A tryptophan, set beside a phenylalanine on a helix, marks this site on a bacterial polymerase nucleotidyl transferase domain-containing protein. The binder is a nanobody, numbered sequentially rather than by an antibody scheme. Nothing was measured; all structures and outcomes are computed predictions.

Target: MTDSKKHEVLVKKELTRILRVIRERYQPLKVILYGSTVTGQINEWSDIDLVVIKNTKRRFYDRIGEVVKLVKPRESLDVLVYTPEEYARLTKESWFVGEEVTKKGKVIYAV

Starting nanobody: QVQLVESGGGVVQPGRSLRLSCAASGFTIYKYLVGWYRQAPGKQRELVASITPDGFGTYYADSVKGRFTISRDNSKNTMYLQMNSLKPEDTAVYYCAKIGYTGYSGGNQVWGQGTQVTVSS

Predicted complex (target, then binder):
Amino acid sequence: MTDSKKHEVLVKKELTRILRVIRERYQPLKVILYGSTVTGQINEWSDIDLVVIKNTKRRFYDRIGEVVKLVKPRESLDVLVYTPEEYARLTKESWFVGEEVTKKGKVIYAV
Amino acid sequence: QVQLVESGGGVVQPGRSLRLSCAASGFTIYKYLVGWYRQAPGKQRELVASITPDGFGTYYADSVKGRFTISRDNSKNTMYLQMNSLKPEDTAVYYCAKIGYTGYSGGNQVWGQGTQVTVSS
């Protein structure tokens, strides 16, 4: 098994674990996977890229810290947390959110 | 290969401005949380400013709020830090970074080599 293939297996296992923790402990409205994990182009430099939709009044940076503390990621994790109102707005106003997250991303959890 | 290169540092008098640049290669800067750290001699490296992939979320350390502005030019794959009203306490090596998280292995966080900013009479 090549180093990239070994990393792919680890990333997929880690994603399953992270989603379980987020669903059970954080209880978001939606989780969207984007980036190389969606396309299947996983290598030793690939991150797990998630957008989490959650009702919260916390400052943006504090939301990321909260998720990271719950999940304790074993592989590289890039996580962004938006409120439903922020996400709806950004889908229309941000090329990144509209294209990379909403159109190309995969909803892997929703209530 | 993934690389970040800082530029724009220098020696300036208090009250003056500098603009730092961070050119990225090997990855697309607008897909990640990216930011600027600084490290003064004998001190720990501190996060100064960061910006989300969407450009909506910015963070500034209290010590630089109102004086520093983070931005990026996605077409040039480059991030900037505009530093106005510089003070001697802003003297440090400034690093740009792709900011990532891992609890156990050091992660995929990427750093540049740094650019020196010195604010003195």

At the start, CDR1 meets that tryptophan, Trp95, and the target's Glu100. CDR2 covers a largely hydrophobic target patch around Phe60, Tyr82 and Leu90, while CDR3 pairs with the target backbone at Pro73 and Leu77. Each candidate is built on the best design so far, the baseline.

The first candidate, P53M, replaces a CDR2 proline resting against target Leu80 and Phe96. Against the baseline, it likely loses on binding and is dropped. The methionine cannot be placed with confidence, so it is only a guess that the loop needs proline's compact, rigid ring.

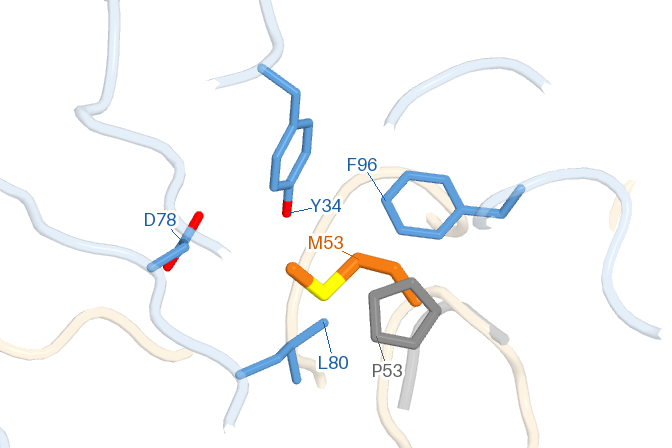
P53M near target Tyr34, Asp78, Leu80 and Phe96, with the old side chain gray, the new one orange and target residues blue. Here and below, any dashes link polar atoms that lie close in one sampled model; a bond that most other predictions lack is treated as absent in the text.

G100S adds a side chain where CDR3 grazes target Leu77 and Asp78. Predicted affinity increases, making this the baseline. The serine itself makes only faint contacts, but binder Leu33 and Ser50 now engage target Tyr61, while CDR3 gives up contacts with target Arg74 and Asp47. The benefit may come from a shift in how the nanobody sits.

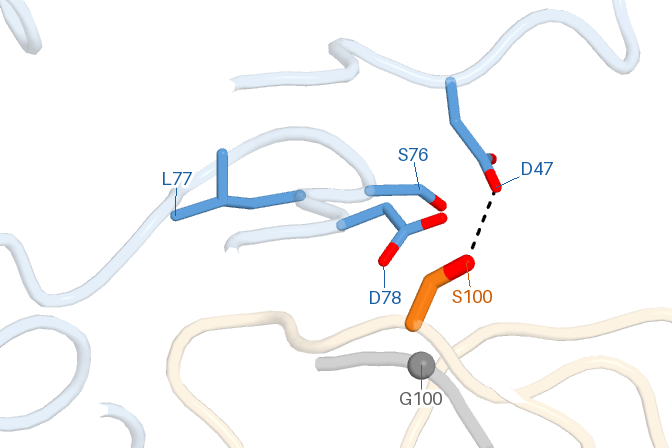
G100S beside target Asp47, Ser76, Leu77 and Asp78.

S105G removes a CDR3 side chain with no lasting target contact. Modelled affinity is about unchanged, and the baseline stands. Glycine finds no partner either, which probably explains the tie.

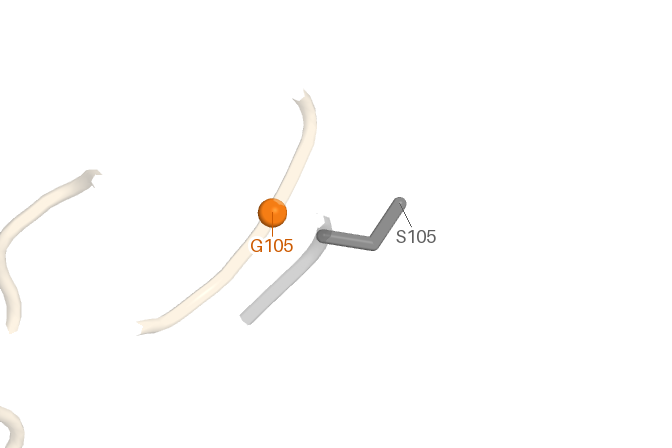
S105G, with no target residue near enough to draw.

T102L+Y104D alters two CDR3 residues: a threonine that brushes target Pro73, Glu75 and Ser76, and a tyrosine now without a steady partner. The mutant should bind more avidly than the baseline, and both mutations carry forward. Leucine lies against target Arg74 and Glu75, aspartate meets target Lys72, and binder Ser100 gains a hydrogen bond to target Ser76. Fuller packing or an acid near this basic loop could be responsible.

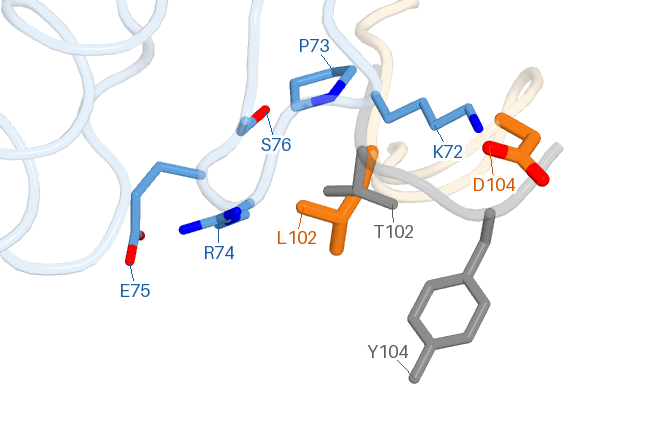
T102L+Y104D along the target loop from Lys72 to Ser76.

G57N replaces a CDR2 glycine that just reaches target Tyr61. It likely wins on binding and becomes the baseline. Asparagine leans on target Phe60, and its backbone hydrogen-bonds to Tyr61, plausibly filling unused space. Other contacts rearrange: binder Asp54 switches its hydrogen bond from target Tyr82 to Ser94, and binder Lys31 loses its salt bridge to target Glu100.

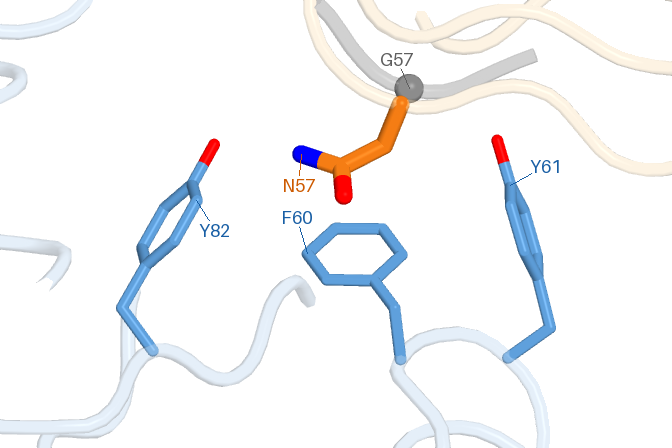
G57N with target Phe60, Tyr61 and Tyr82.

Y32H changes a CDR1 tyrosine at the fringe of target Asp47, Asp49 and Asp78. Computed affinity is roughly maintained, so tyrosine stays. Histidine only skims Asp78, while binder Lys31 and Asp54 recover their earlier bonds, suggesting that the two arrangements are worth about the same.

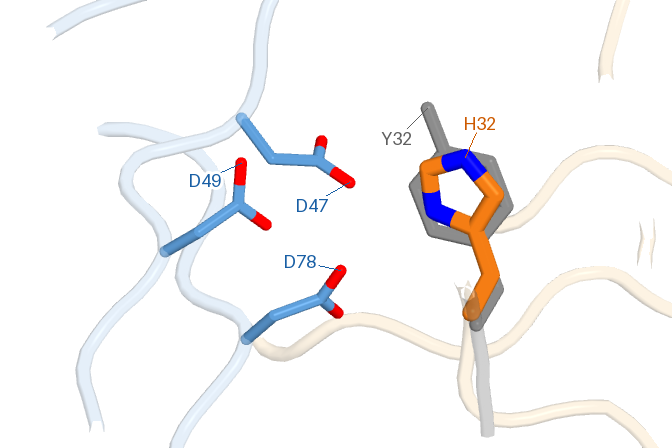
Y32H facing target Asp47, Asp49 and Asp78.

L33Y+G103W enlarges a CDR1 leucine touching target Tyr61 and a CDR3 glycine bonded backbone to backbone with target Pro73. Predicted affinity is reduced, and neither is kept. Both contacts survive, and tryptophan spreads over target Val68, Lys69, Lys72 and Pro73, but binder Ser50 loses its hydrogen bond to Tyr61, among other shifts. Either larger ring may disturb the fit despite the added contact.

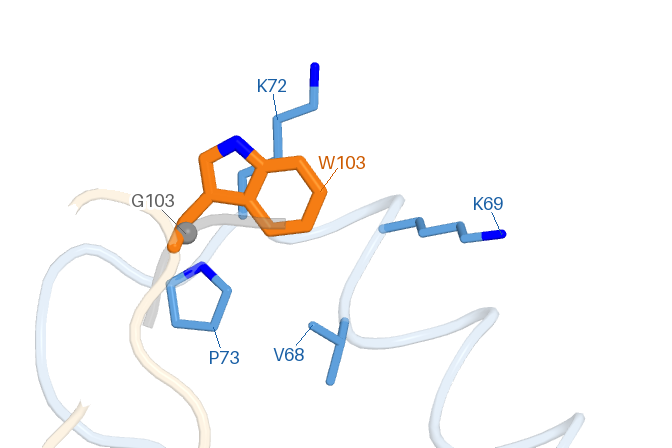
G103W among target Val68, Lys69, Lys72 and Pro73.

T52A+T58K replaces two CDR2 threonines, the first against target Phe60, the second scarcely reaching target Tyr61. This mutant should bind more tightly, and it becomes the baseline. Alanine keeps the Phe60 contact and adds a backbone hydrogen bond to Tyr61, while lysine stays peripheral. Binder Lys31 and Asp54 again bond to target Glu100 and Tyr82. A smaller residue may let the backbone approach, though neither mutation is tested alone.

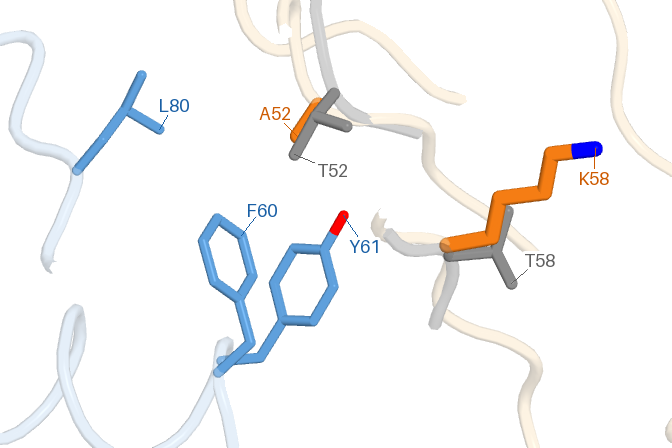
T52A+T58K near target Phe60, Tyr61 and Leu80.

K31N+I99Y replaces the lysine paired with target Glu100 and a CDR3 isoleucine grazing target Asp78. Against the baseline, it likely loses on binding and is discarded. Asparagine touches target Phe96 and Glu100 without a salt bridge, and tyrosine still only grazes Asp78. The missing charge may matter, but binder Ala52 and Ser100 also lose hydrogen bonds.

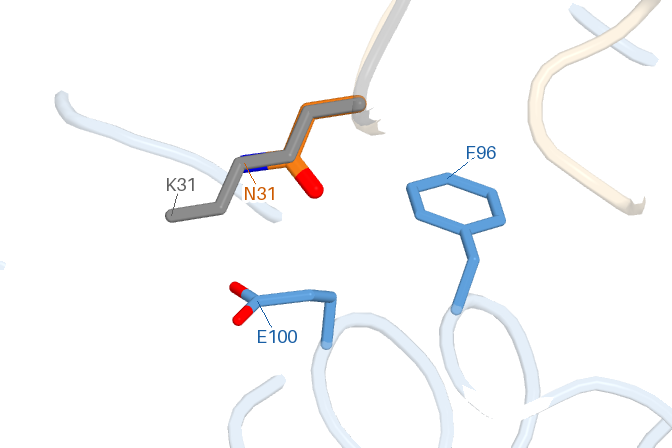
K31N beside target Phe96 and Glu100.

K31R exchanges that same salt-bridging lysine for arginine. Expected affinity is about maintained, and lysine stays. Arginine also pairs with target Glu100, suggesting that either positive side chain serves.

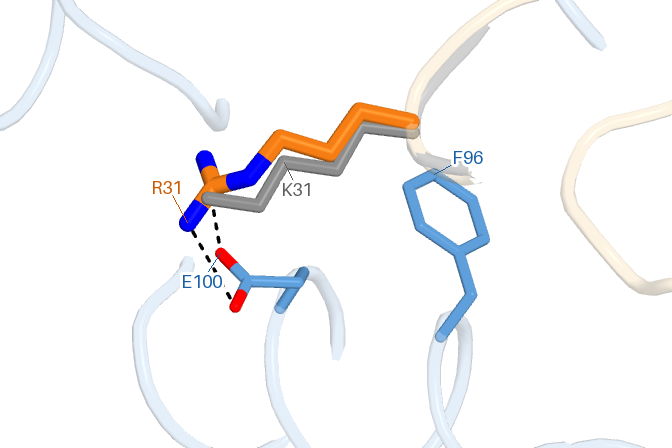
K31R beside target Phe96 and Glu100.

Y32H+N108H changes the tyrosine bordering the target's aspartates and a CDR3 asparagine that no longer has a stable contact. Predicted affinity is essentially unchanged, and neither is adopted. Binder His32 brushes target Asp78 and binder His108 stays free, so both positions appear marginal.

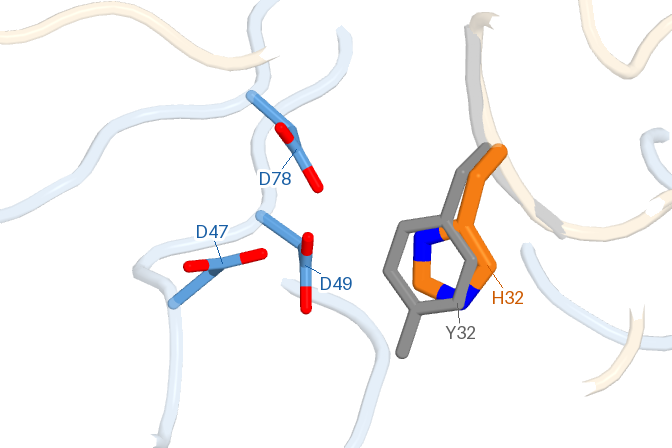
Y32H near target Asp47, Asp49 and Asp78.

D54N+Y59V alters two CDR2 residues. The aspartate touches target Leu90 and hydrogen-bonds to target Tyr82 and, through its backbone, Ser94; the tyrosine lies against target Tyr61. The mutant should bind far less avidly than the baseline and is rejected. Asparagine keeps Leu90 and the Tyr82 bond but loses the Ser94 bond and the packing against Tyr82, while valine still reaches Tyr61. The cost could lie in losing the acid, the aromatic ring or both.

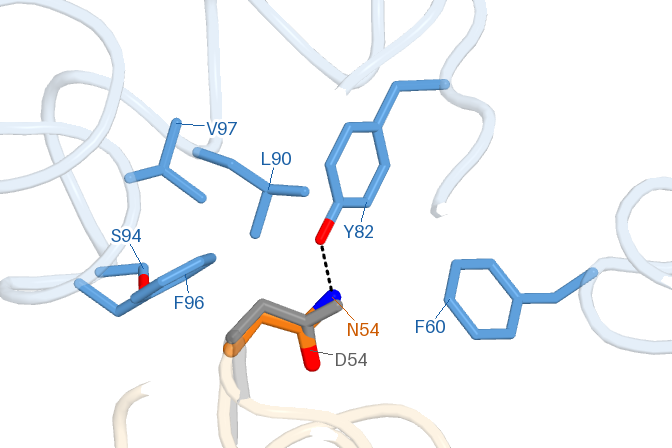
D54N among target Phe60, Tyr82, Leu90, Ser94, Phe96 and Val97.

N108T replaces the unengaged CDR3 asparagine. It likely ties on binding, leaving the baseline in place. Threonine just reaches target Ser76, apparently too lightly to matter.

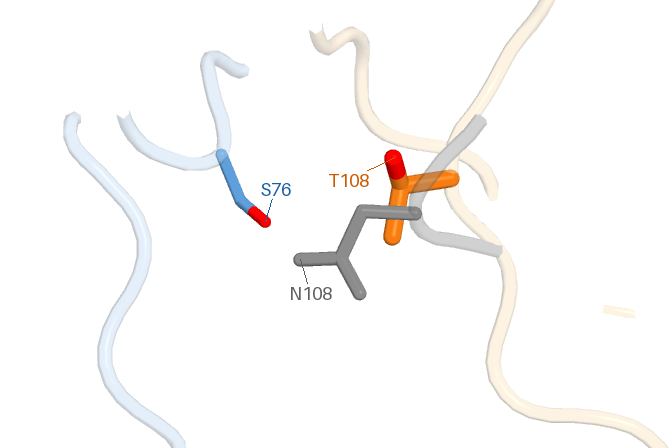
N108T next to target Ser76.

L102T+N108H shortens the leucine lying along target Arg74 and Glu75 and changes that same free asparagine. Modelled affinity is roughly maintained, and the baseline holds. Threonine keeps only Arg74, and histidine finds no partner. This hints that leucine was not the main source of the T102L+Y104D gain.

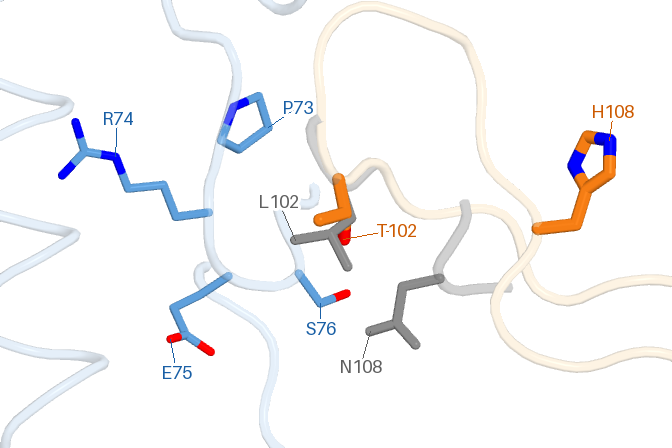
L102T+N108H with target Pro73, Arg74, Glu75 and Ser76.

N57G+N108Q removes the asparagine engaging target Phe60 and Tyr61 and lengthens the free one in CDR3. Computed affinity is reduced, so both asparagines stay. Glycine hardly reaches either ring, and the backbone bonds from binder positions 52 and 57 to Tyr61 disappear. Glutamine makes no steady contact, and the earlier gain from G57N alone points to position 57 as the cause.

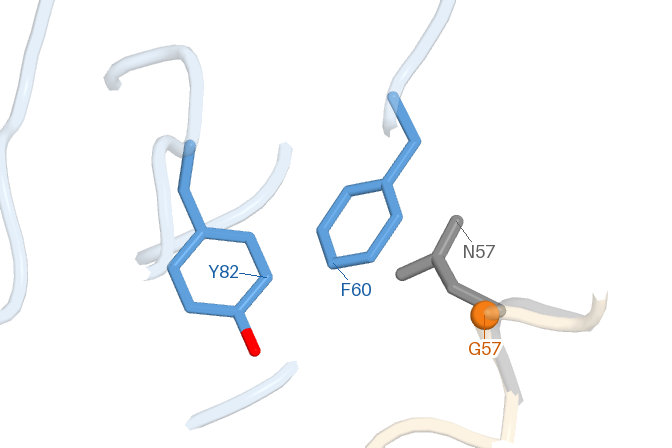
N57G near target Phe60 and Tyr82.

L102Y puts a ring where leucine meets target Arg74 and Glu75. The mutant should bind much as the baseline does and is not kept. Tyrosine touches the same pair, so this position seems tolerant of size.

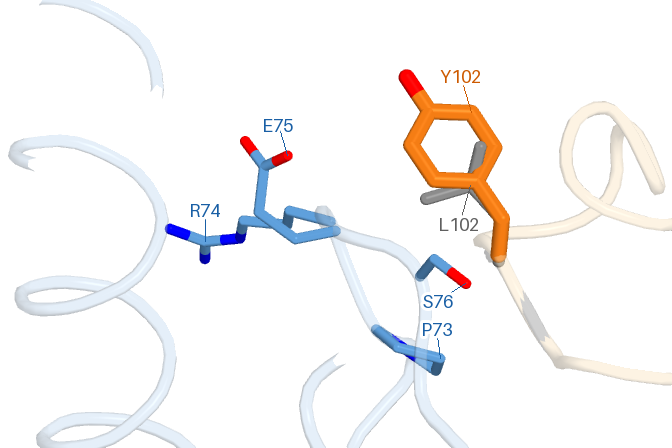
L102Y along target Pro73, Arg74, Glu75 and Ser76.

Y30W+D54V changes the CDR1 tyrosine on target Trp95 and the aspartate bonded to target Tyr82 and Ser94. It likely loses heavily on binding and is dropped. Tryptophan only skims target Trp95 and Phe96. Valine touches target Leu90 and Val97 but makes neither hydrogen bond, and binder Phe56 loses target Glu93 and Ser94. A second large loss involving Asp54 implicates that residue without isolating it.

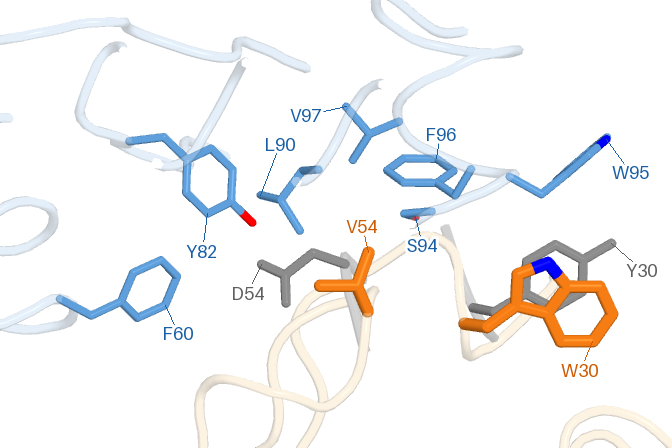
Y30W+D54V with target residues including Tyr82, Leu90, Ser94, Trp95 and Val97.

Y30N+N108H shrinks the tyrosine on target Trp95 and replaces the free CDR3 asparagine. Predicted affinity is about maintained, and the baseline stays. Binder Asn30 still meets Trp95, now joined by binder Lys31, while histidine remains unengaged. An aromatic ring seems unnecessary at position 30.

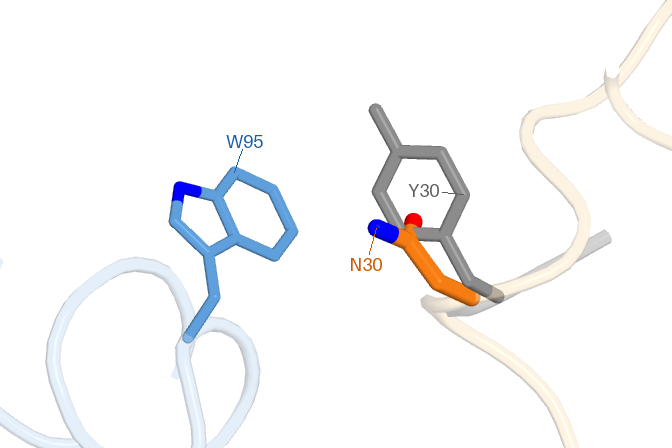
Y30N beside target Trp95.

The best design carries T52A+G57N+T58K+G100S+T102L+Y104D. It is predicted to bind far better than the start, with a confidently modelled interface.

Final nanobody: QVQLVESGGGVVQPGRSLRLSCAASGFTIYKYLVGWYRQAPGKQRELVASIAPDGFNKYYADSVKGRFTISRDNSKNTMYLQMNSLKPEDTAVYYCAKISYLGDSGGNQVWGQGTQVTVSS

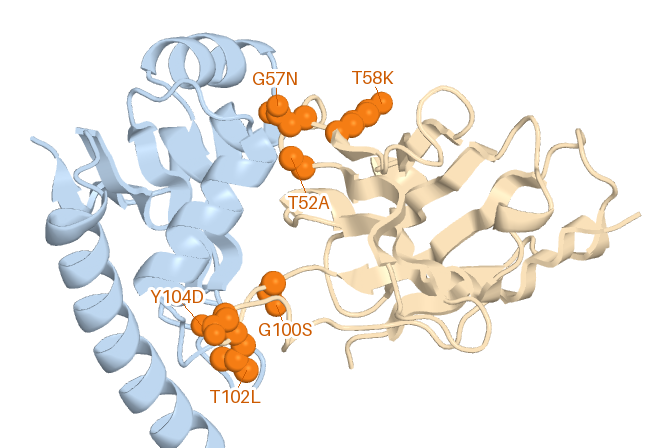
The final complex, with the target pale blue, the binder pale orange and side chains that differ from the start as orange spheres.

The predictions favor a close fit of CDR2 around target Phe60, Tyr61 and Tyr82. On the binder, that means asparagine at 57, proline at 53, probably a small residue at 52, and hydrogen bonds to target Tyr61 from Ser50 and the loop backbone. Binder Asp54 and Tyr59 are best preserved, though the evidence comes from paired mutations. Position 31 appears to want lysine or arginine opposite target Glu100. In CDR3, serine is favored over glycine at 100, aspartate may help at 104 although its contact does not persist, and Tyr101 and Gly103 supply the backbone pairing.

Binder positions 32, 102, 105 and 108 accept substitution with little predicted effect. The predictions argue against replacing Asp54, returning 57 to glycine, putting methionine at 53, or adding large rings at 33 and 103 together.